Substitutions in a nanobody designed against a Thauera response regulatory domain protein

The target was a response regulatory domain-containing protein from Thauera, possibly a single domain of it.

Target sequence: MVEAGALSGWKTAGGHRRIWQDSVDALLARGRTHGGTLRVLIVEDDKLLQTLYRETFSTWPIPLELNIVNHGLDALVELGREQPDLLITDLRMPGVDGFEMIRRLHANPLSSRTSIVVVSALSAQEIAARGPLPKDVTVYRKPIPFHELHGYIQALSAQRRRTHDGA

Starting nanobody, numbered sequentially along the chain: QVQLVESGGGLVQAGGSLRLSCAASGITFSDALLAWYRQDPGKQRALVARILTNGKALYDDSVKGRFTISRDNAKNTVHLQMNSLKPEDTAVYYCNAIDINESKEYWGQGTQVTVSS

This is the structural model for those sequences.
């Protein structure tokens, strides 16, 4: 057991030992922040659709960490910092060709555990005309199909919990 | 066609109360995010209160504890109970609905609220 004095004694002049212990505890807490919470990165520049994502997802009883970015370049920055469990993206966005972004991410072994979902106004024929997307990329049509997304995210969450449990 | 019609605005003395109502046609409120916005002259509309599909309500800090947003999905209405009104609450208030299934936003015509000292 961490001594009660270690935590409650942070304010004392003899706090150097406590500071080291606090640093260890912070590292352990950081290592636990991703266990059970699904990290979702959304690329969407339309403010109305951003509101829909935030507020609809907040009604679901699934622990989610939601990050919404306006531009494909911002998405690439975020993917380089921390790998999300799920990327939801449009194919048409400012700054980056969404097809190119998805192909680069799918080909990158460092992004191999990120699931990719496309939500786009483009038809299946328009998408096919740009060349095939990888087969494991799920494609939905706009308007955003929140019922289908809910089921997808529930299944992904359950799958990631089984992997975490390792039992 | 979606129509949102506000009612219940008017002139009231400071400390008084008003109840704003918004009735809808052409949209099912049970599938909508609902809100009240206010607009001051020369400014953009600002969120006052929002109510989610699960009944959770969010409020601007300036109105917390004084205003209550509620929804009646059976009657397809949303309400804003405005208590302890202050002159600073004077504005045009707008009903707002976002249809989740269509990803479309709709606005009422607005109702004037005037709070006199």
């Amino acid at each position: 057991m961490v001594e009660a004095g270690a935590l409650s004694g942070w304010k004392t002049a003899g706090g150097h030992r406590r500071i080291w212990q606090d640093s260890v505890d912070a590292l352990l807490a950081r290592g636990r922040t991703h266990g059970g919470t699904l990290r979702v990165l959304i690329v969407e520049d339309d403010k109305l659709l951003q509101t829909l994502y935030r507020e609809t997802f907040s009604t679901w009883p699934i622990p989610l960490e939601l990050n919404i970015v306006n531009h494909g370049l911002d998405a690439l920055v975020e993917l380089g910092r921390e790998q999300p469990d799920l990327l939801i993206t449009d194919l048409r966005m400012p700054g980056v060709d969404g097809f190119e972004m998805i192909r680069r991410l799918h080909a990158n072994p460092l992004s191999s555990r990120t699931s990719i979902v496309v939500v786009s106004a483009l038809s299946a024929q328009e998408i096919a005309a740009r060349g095939p997307l990888p087969k494991d990329v799920t494609v939905y049509r706009k308007p955003i199909p929140f019922h289908e997304l809910h089921g997808y995210i529930q299944a992904l969450s359950a799958q990631r919990r089984r992997t975490h449990d390792g039992a | 066609q979606v129509q949102l019609v506000e009612s219940g605005g008017g002139l009231v003395q400071a400390g008084g109360s008003l109840r704003l109502s918004c009735a809808a046609s052409g949209i099912t409120f049970s599938d909508a995010l609902l809100a009240w916005y206010r607009q001051d002259p020369g400014k953009q509309r600002a969120l006052v209160a929002r109510i989610l599909t699960n009944g959770k309500a969010l409020y601007d800090d300036s109105v917390k504890g004084r205003f209550t947003i509620s929804r009646d999905n059976a009657k397809n209405t949303v309400h804003l109970q405005m208590n302890s009104l202050k002159p600073e609450d004077t504005a045009v208030y707008y009903c707002n609905a976002i249809d989740i299934n269509e990803s479309k936003e709709y606005w009422g015509q607005g109702t004037q609220v005037t709070v006199s000292s």

Every structure and every effect on binding reported here came from computation, not experiment.

1. Design I98L altered a CDR3 residue that lay against target Leu48 and Leu52. The substitution was predicted to enhance binding. Leu98 kept both contacts and added target Thr51, suggesting that moving the branch point outward suited this hydrophobic helical surface. This design became the parent sequence.

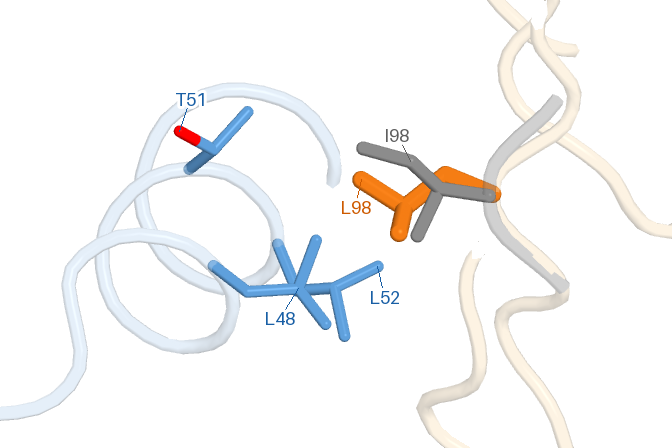
I98L, with the old side chain in gray, the new one in orange, and target Leu48, Thr51 and Leu52 in blue. Dashes in these pictures mark polar contacts in a single prediction; a bond that most other predictions lack is treated as absent in the text.

2. R50Y replaced a CDR2 arginine that only grazed target Thr51 and Glu55. The substitution severely compromised predicted affinity, and no reliable binding pose emerged. Arg50 had formed a salt bridge with Glu55 in the starting model, so the lost positive charge may have mattered, as may the ring's bulk.

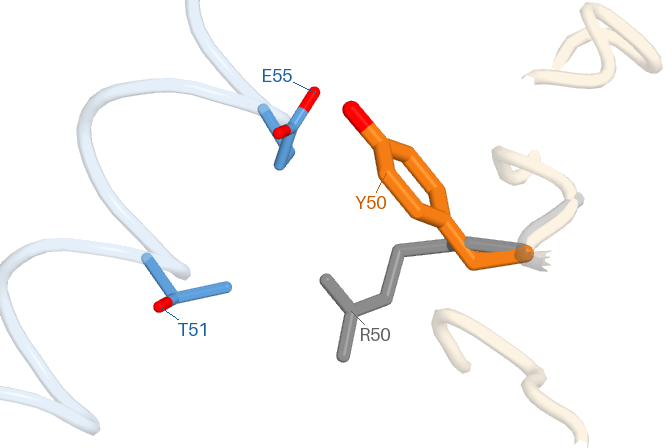
R50Y overlaid on the parent pose, with target Thr51 and Glu55.

3. Leu58, in CDR2, made marginal contact with target Glu55. With L58P, the binder was predicted to hold the target about as firmly. Pro58 had no consistent target contact, implying that this position contributed little. The parent sequence was retained.

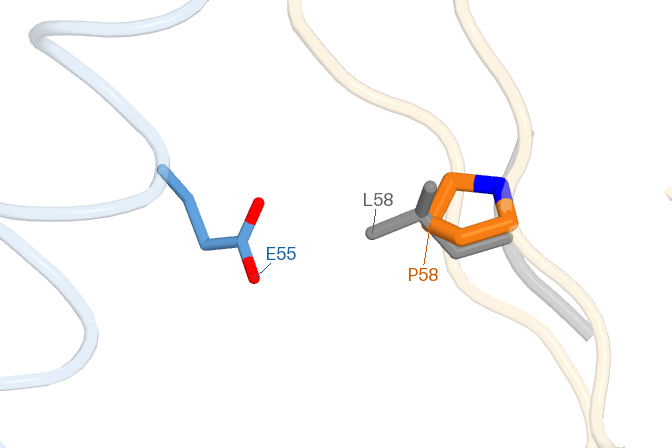
L58P, with target Glu55.

4. L33Y was evaluated in CDR1, where Leu33 rested on target Glu55. The computed result was a loss. Tyr33 nevertheless contacted target Leu52, Glu55 and Thr56 and hydrogen-bonded to both the backbone and side chain of Thr56, while binder Arg50 regained its salt bridge. These contacts did not explain the decline, although burying the hydroxyl may have cost more than its bonds returned.

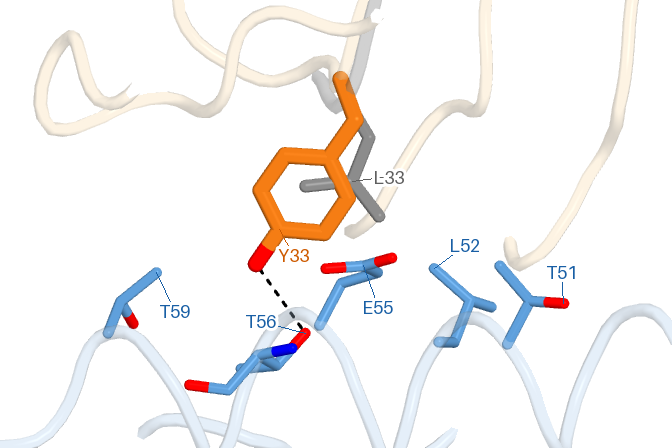
L33Y, with target Thr51, Leu52, Glu55, Thr56 and Thr59.

5. Design S103N changed a CDR3 serine that brushed target Leu48, Leu49, Leu52, Pro143 and Ile144. The prediction was enhanced binding. Asn103 packed against the last four and hydrogen-bonded to the backbone of Ile144. The longer amide probably bridged the gap to this target loop, whose backbone offered a polar partner among nonpolar side chains. The parent sequence now carried I98L and S103N.

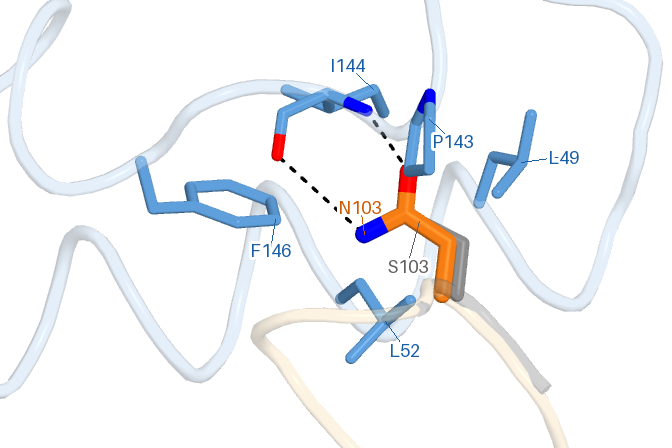
S103N, with target Leu49, Leu52, Pro143, Ile144 and Phe146.

6. N54H replaced a CDR2 asparagine that sat against target Thr59. The substitution lowered predicted affinity and was not kept. His54 touched the same residue and gained no others, so the contacts gave no clear cause; the smaller amide may simply have fitted better.

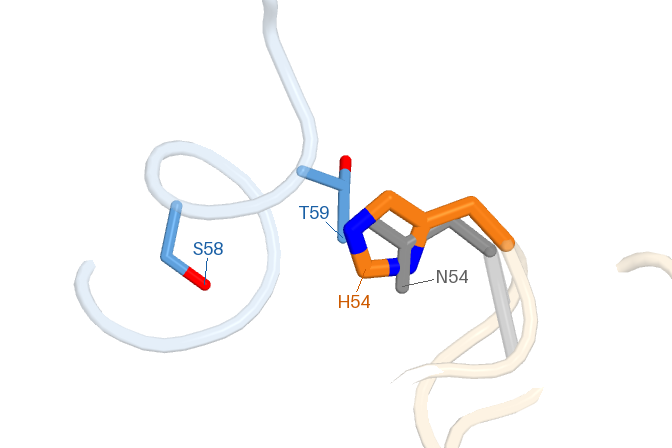
N54H, with target Ser58 and Thr59.

7. Glu105, in CDR3, packed against target Leu48. With E105I, the modelled binder held the target far less firmly. Ile105 still met Leu48, and binder Ile100 picked up target Phe146, so no lost contact accounted for the drop. Glutamate may have supported the loop's conformation in a way that a β-branched hydrophobe could not.

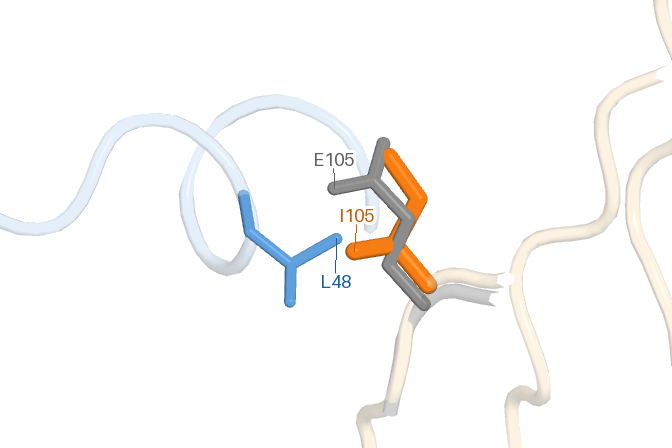
E105I, with target Leu48.

8. E102V was assessed at a CDR3 position that scarcely reached target Pro143. The computed outcome was a large loss, and the binder could no longer be placed with confidence. So slight a contact was unlikely to be the cause; valine may instead have disfavored the turn that positioned binder Asn103.

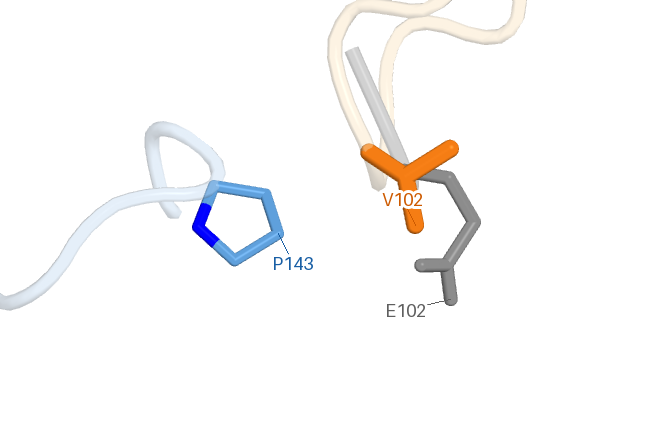
E102V overlaid on the parent pose, with target Pro143.

9. Design I100A shortened a CDR3 side chain that lay on target Leu52. Binding was predicted to weaken. Ala100 contacted target Phe146 instead of Leu52, and a lone methyl group probably covered less of this hydrophobic patch. Isoleucine was retained.

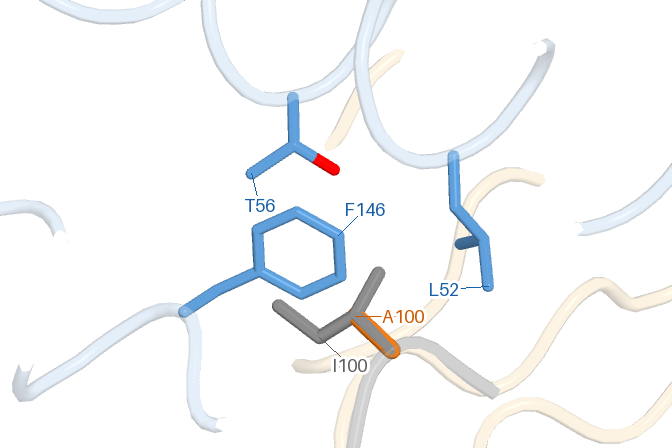
I100A, with the parent binder overlaid on the new pose beside target Leu52, Thr56 and Phe146.

10. L98T replaced the leucine that contacted target Leu48, Thr51 and Leu52. The substitution sharply reduced predicted affinity and left no dependable pose. Threonine, being shorter and polar, presumably could not supply the nonpolar surface that leucine and isoleucine had presented to the two target leucines.

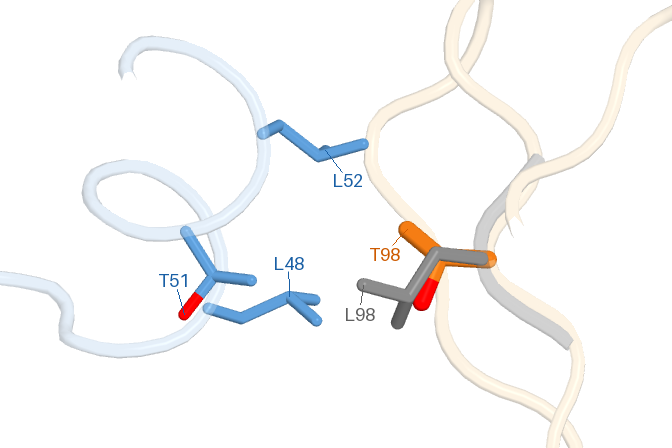
L98T overlaid on the parent pose, with target Leu48, Thr51 and Leu52.

11. Binder Asn54, which touched target Thr59, was next changed to glutamate. With N54E, the binder was expected to hold the target much more weakly, and its placement became uncertain. Repulsion from target Glu55, one helical turn from Thr59, was a possible cause. Together with N54H, this suggested a preference for a compact, neutral residue.

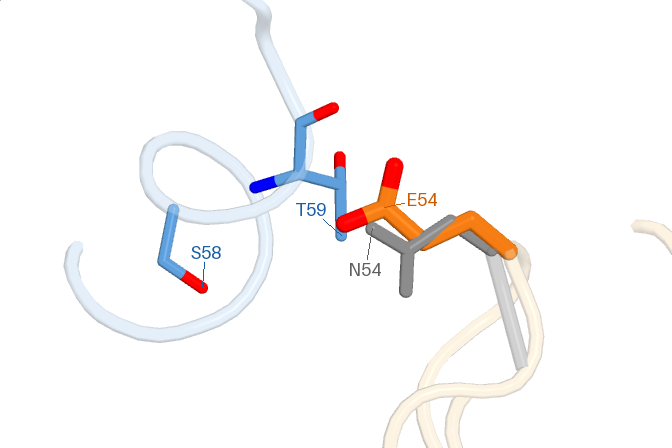
N54E overlaid on the parent pose, with target Ser58 and Thr59.

12. L98R was evaluated at the position facing target Leu48, Thr51 and Leu52. The predicted effect was a large loss, with no well-defined complex. Arginine would have brought a long, charged side chain onto a largely nonpolar surface. All four residues examined here were consistent with a need for a medium-sized aliphatic group.

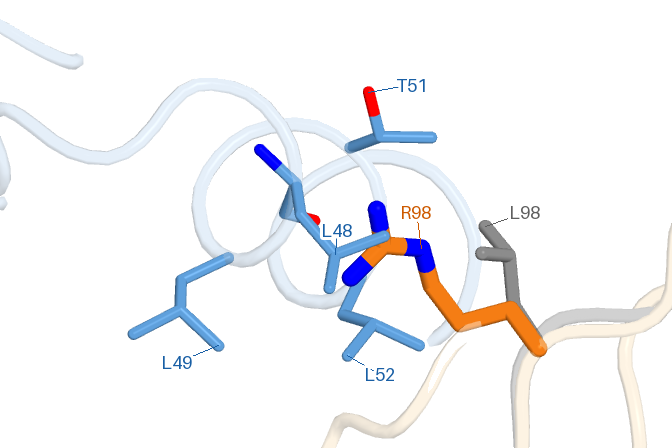
L98R overlaid on the parent pose, with target Leu48, Leu49, Thr51 and Leu52.

13. Design D99Y altered a CDR3 aspartate in only faint contact with target Leu52. It was predicted to reduce binding greatly. Tyr99 made equally little contact, and binder Ile100 gained target Phe146, leaving the result unexplained by the interface. Asp99 may have helped organize the loop between binder Leu98 and Ile100.

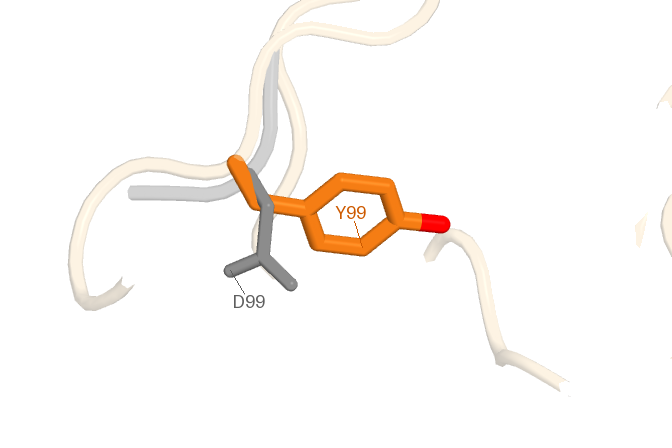
D99Y, with the parent binder overlaid on the new pose and no target residue near enough to be drawn.

14. I100P replaced the isoleucine resting on target Leu52. The substitution greatly impaired predicted affinity, and no credible pose was obtained. Like alanine, proline offered less hydrophobic reach, but it also restricts the backbone and lacks an amide hydrogen, which may explain its heavier penalty.

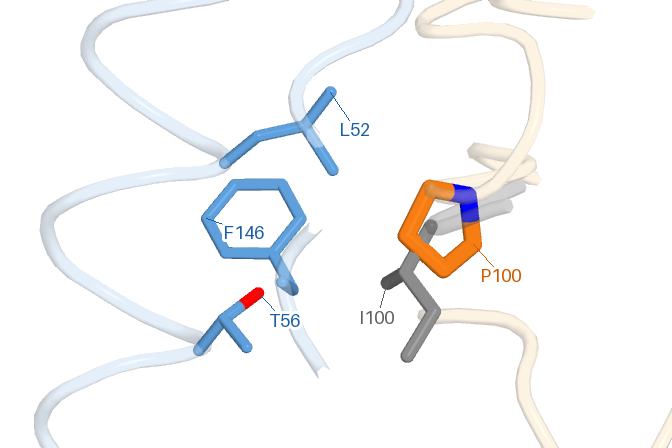
I100P overlaid on the parent pose, with target Leu52, Thr56 and Phe146.

15. The binder's own Leu52, in CDR2, lay across target Glu55 and Thr59. With L52I, the binder was predicted to hold the target less firmly. Ile52 kept both contacts, and binder Ile100 again gained target Phe146. The contacts did not reveal a cause, but β-branching may have worsened the fit against the helix. The parent sequence was unchanged.

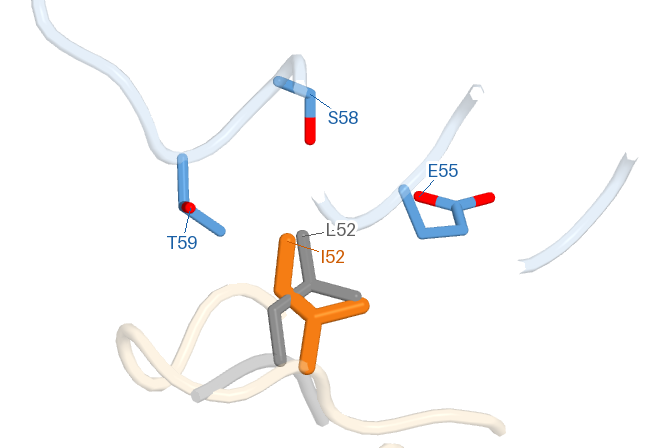
L52I, with target Glu55, Ser58 and Thr59.

16. L33F was assessed in CDR1, where Leu33 now contacted target Leu52 and Glu55. The computed result was a gain, and the substitution was kept. Phe33 extended its contacts to target Thr56 and Thr59, while binder Leu98 lost Thr51. Binder Ile100 gained Phe146, as it had in several weaker designs, so that contact was unlikely to be decisive. The ring probably covered more of the helix, and the contrast with L33Y implicated the hydroxyl, rather than aromatic bulk, in the earlier loss.

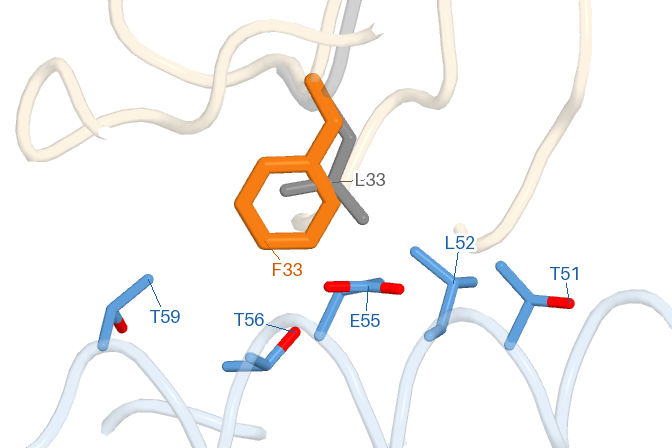
L33F, with target Thr51, Leu52, Glu55, Thr56 and Thr59.

The best design combined L33F, I98L and S103N. It was predicted to bind far better than the starting nanobody, and its interface was modelled with confidence.

Final sequence: QVQLVESGGGLVQAGGSLRLSCAASGITFSDAFLAWYRQDPGKQRALVARILTNGKALYDDSVKGRFTISRDNAKNTVHLQMNSLKPEDTAVYYCNALDINENKEYWGQGTQVTVSS

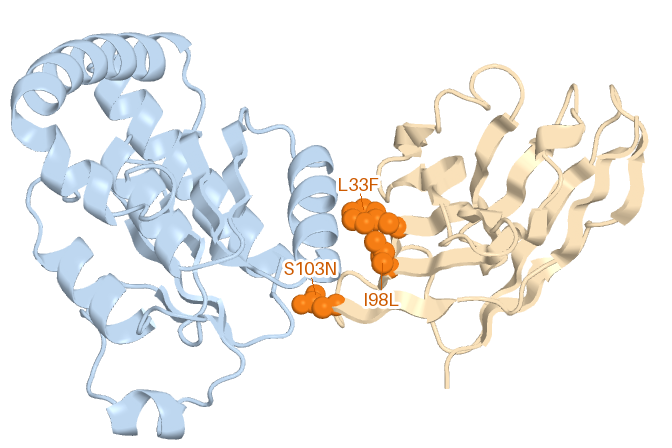
The final complex, with the target in pale blue, the binder in pale orange, and the L33F, I98L and S103N side chains as orange spheres.

The predictions favored mainly nonpolar coverage of the target helix from Leu48 to Thr59, with one polar anchor on the neighboring loop. On the binder, they favored phenylalanine at 33 over target Leu52, Glu55, Thr56 and Thr59; leucine at 98 against target Leu48 and Leu52; and isoleucine at 100 near target Phe146. Asparagine at 103 supplied the anchor, a hydrogen bond to the backbone of target Ile144. Binder Leu52 and the small, neutral Asn54 covered the Thr59 end of the helix, and binder Glu105 lay against target Leu48.

The predictions disfavored a hydroxyl on the ring at binder position 33, polar or charged residues at 98, alanine or proline at 100, β-branching at 52, and larger or acidic residues at 54. They also argued against exchanging binder Arg50, Asp99, Glu102 or Glu105 for hydrophobic or aromatic residues, despite their modest contacts, although only one replacement was examined at each.